# Nanobody changes against a bacterial four helix bundle protein

The target, a bacterial four helix bundle protein: MNSVAYDKAFSFALDIIELYKNLTLKKREYVLSKQILRSGTSIGANIKEGINGQSKKDFLSKISIALKEAEETEYWIELLRYSNYIDDKTSSLLLENCKEIIKILVTTIKTTKMNLKL

The starting nanobody (both chains are numbered sequentially): QVQLVESGGGLVQAGGSLRLSCAASGRTYSIKAMGWFRQAPGKEREFVAVVRVITGVTDYAHSVKGRFTISRDNAKNTVYLQMNSLKPEDTAVYYCAVRAYLGYGRPIIYWGQGTQVTVSS

Folding the sequences together gives this model.
Amino acid sequence: MNSVAYDKAFSFALDIIELYKNLTLKKREYVLSKQILRSGTSIGANIKEGINGQSKKDFLSKISIALKEAEETEYWIELLRYSNYIDDKTSSLLLENCKEIIKILVTTIKTTKMNLKL
Amino acid sequence: QVQLVESGGGLVQAGGSLRLSCAASGRTYSIKAMGWFRQAPGKEREFVAVVRVITGVTDYAHSVKGRFTISRDNAKNTVYLQMNSLKPEDTAVYYCAVRAYLGYGRPIIYWGQGTQVTVSS
């Protein structure tokens, strides 16, 4: 698999897992950390399912779910930032990567929708 | 792929200071940790210091704690090693190293070419 979206999403999921370990082990934060872990690791999982799907409609469905998970993850990063669980350097790195993934997924959805109408 | 370019080595008298730099390029979003190892003549390569990219957590070899400081400039994808109170025992080739992950979760360590640090008595 050679998808740039999948490659970035997998790398981002590894970042989220490391963040989760820090939040739980060092900050004793157990609620928001679970939320971001679920949404942040689901992005790549849904992209992988979409790539392995059998139709353009199945692909569109899975990529749309991945986008929702990425947008939810952006929300959790901002909550963690403004509640002082993560600093500005950490949140900026995560947001930059998350927003890049969102941009790719939005473009992919637009292109796939156009191809389906043709 | 990740490419590493080291700089800042040289000759210094005992008690002096040097600052090493290592700039990363390429698939930099895949880098999870950046650090330094060193190898003296006739010895095995040994760990010096590491910093985790996302959390900023650092770790040091016991022999350098309190004298060396690792730091990272996020905007430049560059890791630094500030070496103070240098001793002749610190003489070695210093290697920048990064841990990165490929898209299939396989970890890879990329190594720099090394920079010589020589501490004279």

All structures and binding effects here were computed, and none was measured.

## 1. T55I+G103W

The binder's Thr55, in CDR2, hydrogen-bonded to target Glu18 and lay against Glu18 and Asn22; Gly103, in CDR3, grazed target Asp7. Predicted binding was stronger, and both changes were kept. Ile55 gave up the hydrogen bond but added target Leu19, while Trp103 covered target Tyr6 and Asp7. Burying more nonpolar surface probably helped, though neither change was isolated.

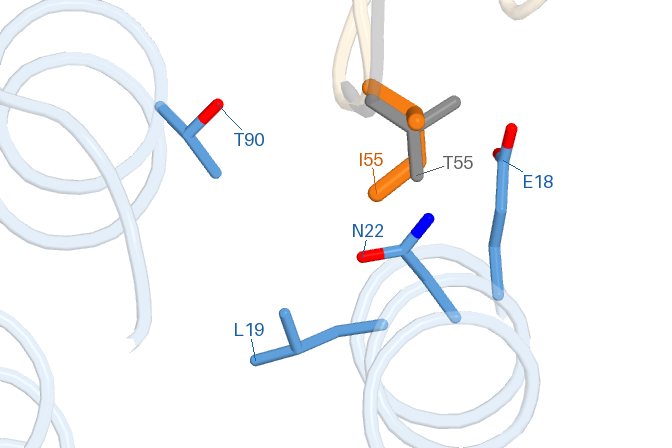
T55I near target Glu18, Leu19 and Asn22, with the old side chain gray, the new orange and target residues blue. The close-ups each come from a single predicted structure, whose polar contacts are dashed; only those that persist from model to model count as bonds in the text.

## 2. Y29K+V53F+I55N

In CDR1, Tyr29 hydrogen-bonded to target Asp7 and Ser11 and rested on Lys8. In CDR2, Val53 brushed target Leu93, and Ile55 touched Glu18, Leu19 and Asn22. Computed binding fell sharply. No reliable pose emerged, so losing the ring and the nonpolar Ile55 is only a possible explanation.

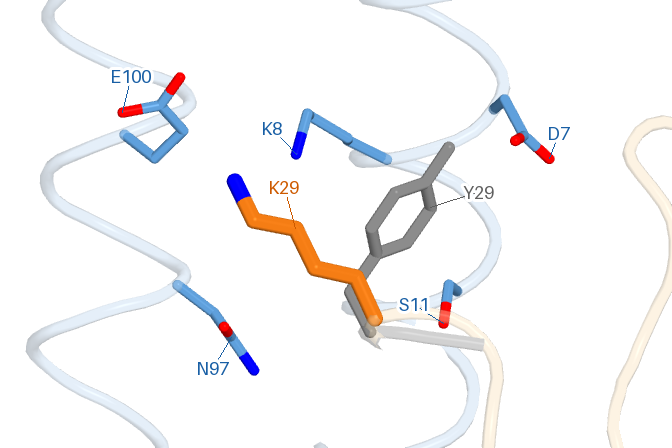
Y29K overlaid on the earlier pose, near target Asp7, Lys8 and Ser11.

## 3. V53L+I54L+I55P

Between Val53 and Ile55, the binder's Ile54 lay against target Asp15, Leu93 and Leu94, with a backbone hydrogen bond to Thr90. The variant was far inferior by the score, and its placement was uncertain. Proline restricts the backbone and may have distorted CDR2.

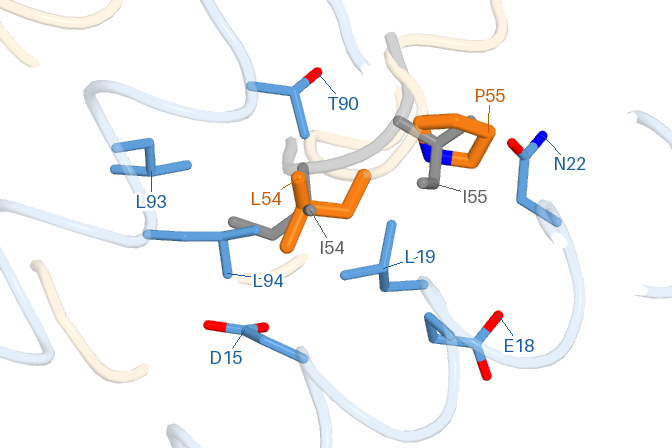
I54L and I55P near target Asp15, Glu18, Leu19 and Leu94.

## 4. I55T+Y101H+W103Y

Ile55 touched target Leu19 and its neighbors; in CDR3, Tyr101 rested on target Leu14 and Trp103 on Tyr6 and Asp7. Predicted binding was much weaker. Thr55 regained its hydrogen bond but lost Leu19, His101 still met Leu14, and Tyr103 held no stable contact. The smaller side chains probably buried less surface.

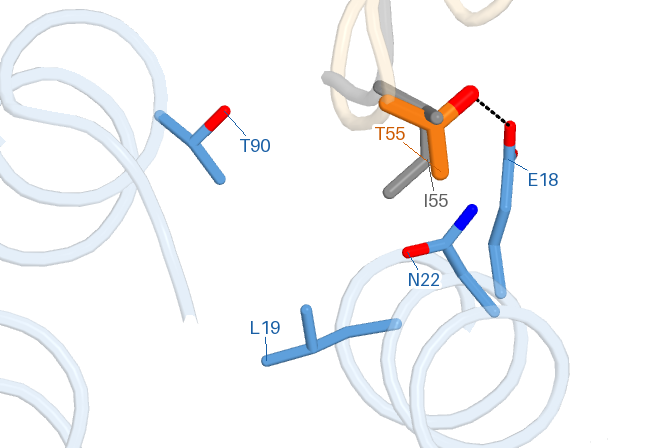
I55T near target Glu18, Leu19 and Asn22.

## 5. R27K+I55T+L102R

Arg27 in CDR1 formed a salt bridge with target Asp7, Ile55 reached target Leu19, and Leu102 in CDR3 skimmed target Phe10. These changes were predicted to impair binding. Lys27 hardly reached Asp7, Thr55 lost Leu19, and Arg102 found no lasting partner. Trp103 also shifted from target Tyr6 and Asp7 to Met1. Any of these losses could have contributed.

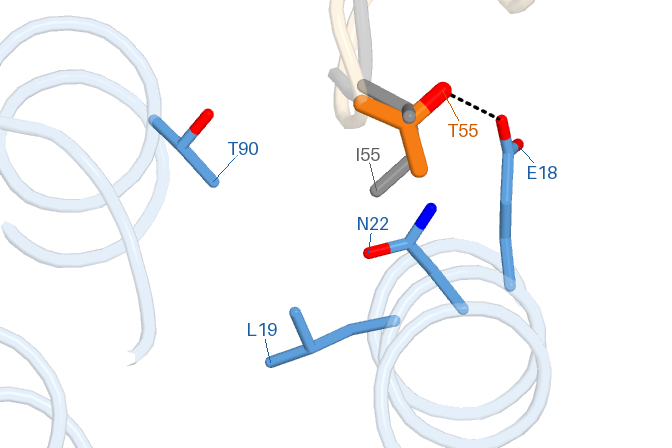
I55T beside target Glu18, Leu19, Asn22 and Thr90.

## 6. R52T+W103Y+G105E

Arg52 in CDR2 made a salt bridge with target Glu18, Trp103 covered target Tyr6 and Asp7, and Gly105 in CDR3 grazed Phe10. Computed binding went down. Thr52 offered Glu18 only a hydrogen bond, Tyr103 kept only Tyr6, and Glu105 made no steady contact. The lost charge pair and smaller ring were plausible causes.

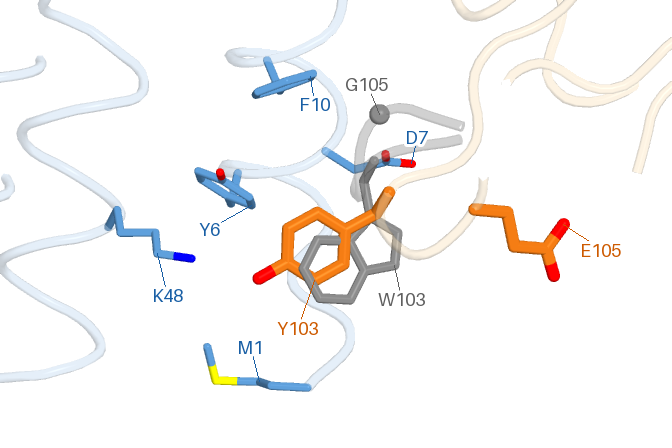
W103Y and G105E near target Tyr6, Asp7 and Phe10.

## 7. Y29W+Y101R

The binder's Tyr29 hydrogen-bonded to target Asp7, and Tyr101 lay on target Leu14. The variant was inferior by the score. Trp29 still packed there and Arg101 still met Leu14, but Asp7 lost both that hydrogen bond and its salt bridge to binder Arg27. A new hydrogen bond from Trp103 to Asp7 apparently did not compensate.

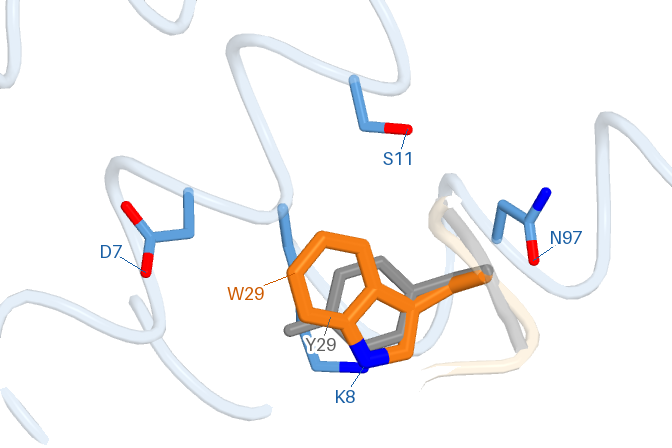
Y29W near target Asp7, Lys8 and Ser11.

## 8. I54L+I55R

The two CDR2 isoleucines together touched target Asp15, Glu18, Leu19, Asn22, Leu93 and Leu94. Predicted binding was far weaker, with no dependable pose. Despite the nearby Glu18, a long, charged arginine may have suited this leucine-rich patch poorly.

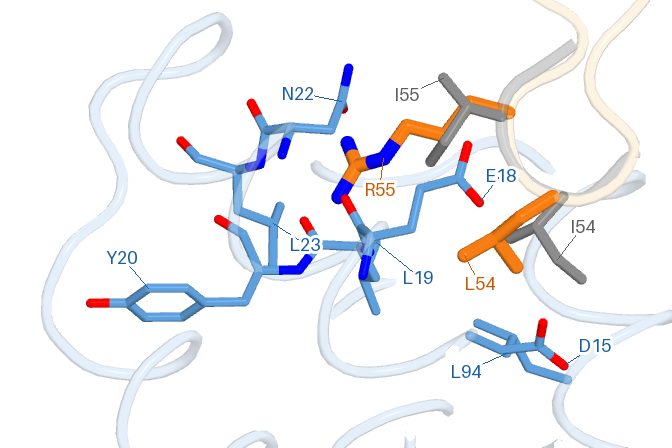
I54L and I55R overlaid on the earlier pose, near target Glu18, Leu19 and Leu94.

## 9. Y29R+S30Q+K32T

In CDR1, Tyr29 held target Asp7, and Ser30 brushed Ser11. Lys32 hydrogen-bonded to target Ser11, lay along Leu14 and formed a salt bridge with Asp15. Computed binding dropped steeply, and the binder could not be placed with confidence. Removing two polar anchors at once was a likely reason.

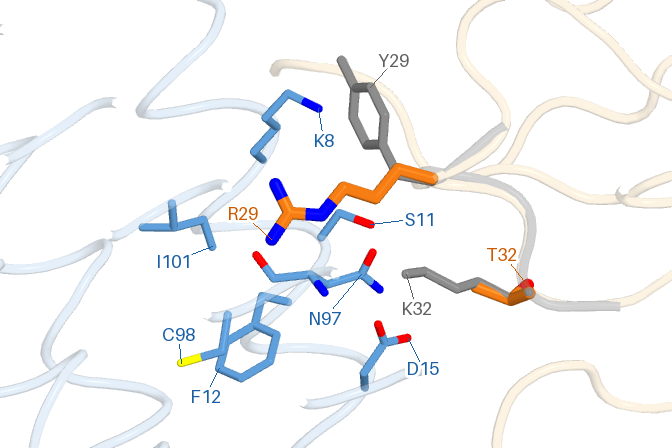
Y29R and K32T overlaid on the earlier pose, near target Lys8, Ser11 and Asp15.

## 10. G105W

The binder's Gly105 made only glancing contact with target Phe10. This change was predicted to impair binding. Trp105 packed against target Phe10, Ser11 and Leu14, but Trp103 lost target Tyr6 and framework Asn74 lost target Lys89. The added bulk seems to have won new contacts by disturbing existing ones.

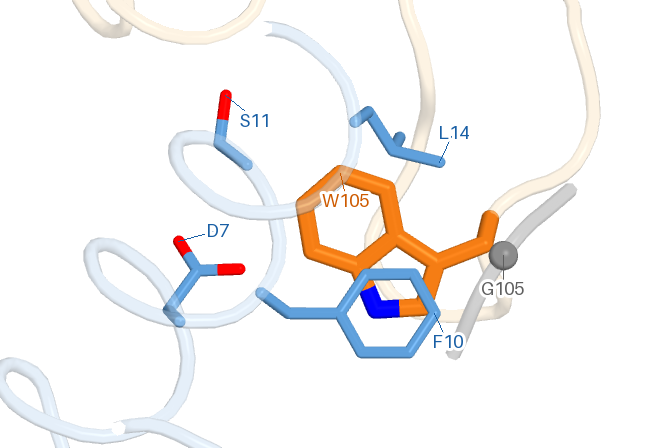
G105W near target Phe10, Ser11 and Leu14.

## 11. I54S+L102P

Ile54 sat against target Asp15, Leu93 and Leu94, while Leu102 skimmed target Phe10. By the score the variant was greatly inferior, and no trustworthy pose was found. Serine may have left the leucines uncovered, or proline may have bent CDR3.

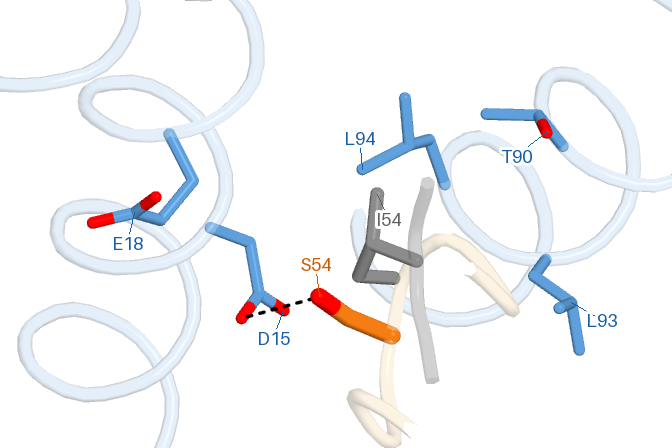
I54S near target Asp15, Leu93 and Leu94.

## 12. I54L

Ile54, with its contacts to target Asp15, Leu93 and Leu94, was now changed alone. Computed binding went up, and this became the best design so far. Leu54 let go of Leu93 but added target Glu18, Leu19 and Thr90, keeping the backbone hydrogen bond. Leucine branches farther from the backbone, which probably fitted better between the helices. The losses in variants 3 and 8 therefore likely involved the accompanying changes.

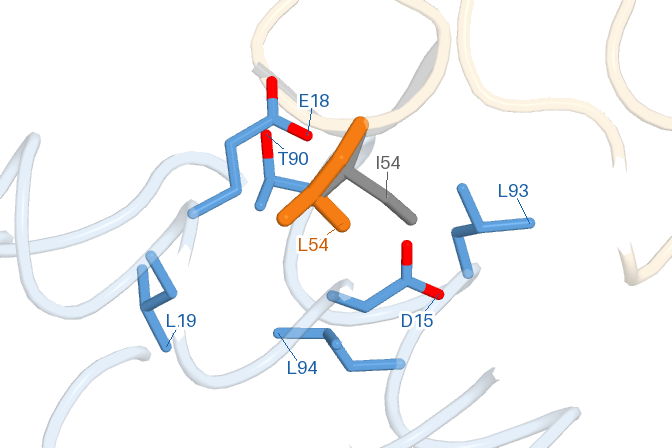
I54L among target Asp15, Glu18, Leu19, Thr90 and Leu94.

## 13. S30K+K32R+L54I

Ser30 brushed target Ser11, Lys32 engaged Ser11, Leu14 and Asp15, and Leu54 reached Glu18 and Leu19. Predicted binding weakened greatly. Lys30 formed a salt bridge with target Asp7, but binder Arg27 and Tyr29 lost their hold on it. Arg32 kept only Asp15, and Ile54 packed less widely. One new charge pair apparently could not replace these contacts.

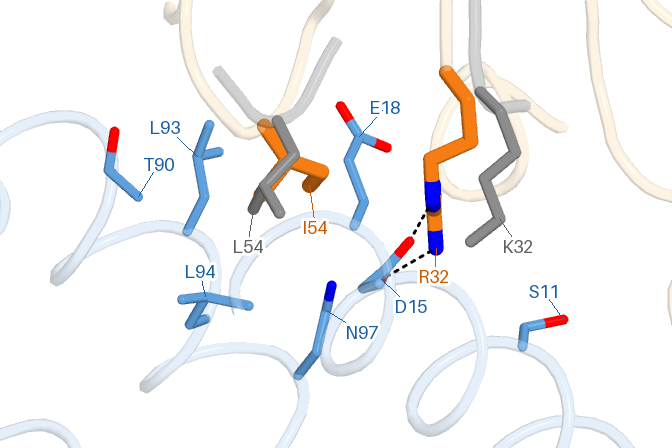
L54I and K32R near target Ser11, Asp15, Glu18 and Leu94.

## 14. L54W+I55V+G105S

Leu54 nestled between target Leu19 and Leu94, Ile55 touched Glu18 and Asn22, and Gly105 grazed Phe10. The changes were predicted to impair binding severely, leaving the pose unresolved. Tryptophan may have been too large for the space that leucine filled.

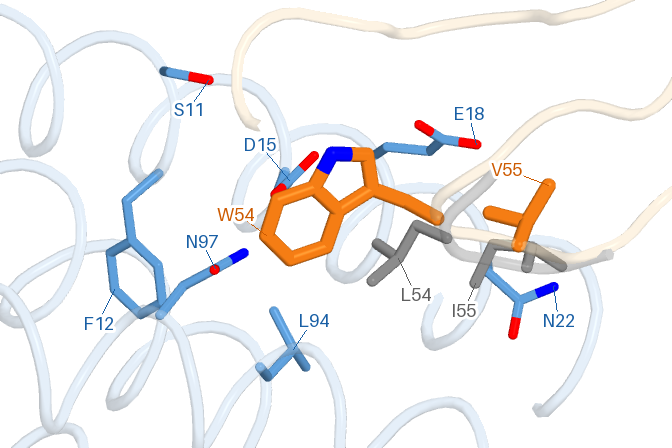
L54W and I55V overlaid on the earlier pose, near target Asp15, Glu18 and Leu94.

## 15. R99E+G105R+R106G

In CDR3, Arg99 and Arg106 had no stable target contact, and Gly105 only brushed target Phe10. The variant was superior by the score, and all three changes were carried forward. None of the new residues touched the target steadily, but binder Trp103 gained Phe10. A shift in loop shape or charge may have helped; the contacts alone did not explain the gain.

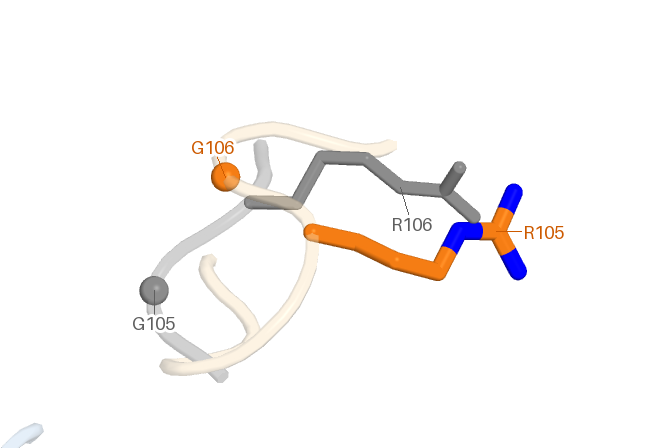
G105R and R106G with the old binder overlaid on the new pose and no target residue close enough to draw.

## 16. V57I+L102Y

Neither Val57 in CDR2 nor Leu102 in CDR3 held a steady target contact. Predicted binding was essentially unchanged, and the changes were not kept. Ile57 still had no lasting partner and Tyr102 only grazed target Phe10, suggesting that both lay outside the core interface.

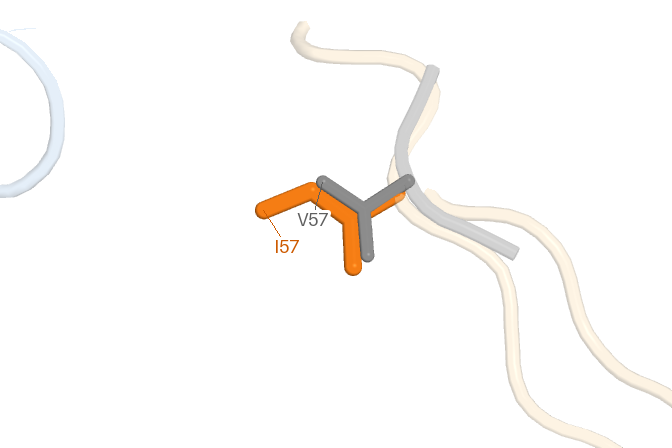
V57I, with no target residue close enough to draw.

## What the predictions favor

The best design overall was variant 15, carrying I54L+T55I+R99E+G103W+G105R+R106G. Its predicted binding was far stronger than that of the starting nanobody, and its modelled interface was confident.

Its sequence: QVQLVESGGGLVQAGGSLRLSCAASGRTYSIKAMGWFRQAPGKEREFVAVVRVLIGVTDYAHSVKGRFTISRDNAKNTVYLQMNSLKPEDTAVYYCAVEAYLWYRGPIIYWGQGTQVTVSS

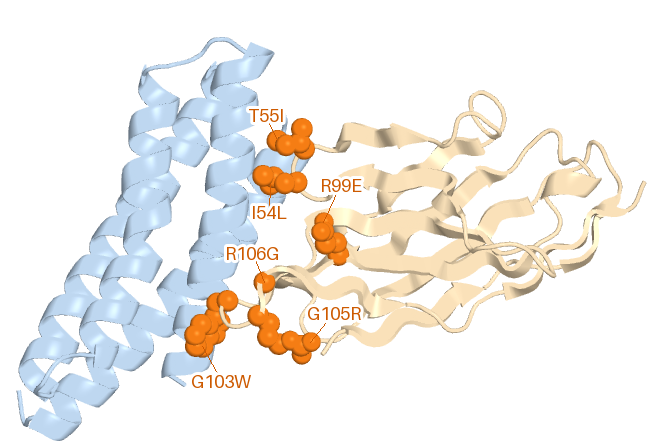
The final complex, with the target pale blue, the binder pale orange and side chains that differ from the start as orange spheres.

The predictions favor precise polar partners for the target's acidic residues: binder Arg27 and Tyr29 for Asp7, Lys32 for Asp15 and nearby Ser11, and Arg52 for Glu18. These positions were only changed alongside others, so their individual worth remains uncertain.

They also favor medium-sized nonpolar side chains in CDR2, with Leu54 between target Leu19 and Leu94 and Ile55 against Glu18 and Asn22. Leucine at 54 was the only gain shown by a single change. In CDR3, they favor aromatic rings, with Tyr101 on target Leu14 and Trp103 across Tyr6, Asp7 and Phe10.

They disfavor tryptophan at binder position 105 and, less certainly, serine or tryptophan at 54, polar residues at 55, proline at 55 or 102, and changes that disturb the contacts around target Asp7.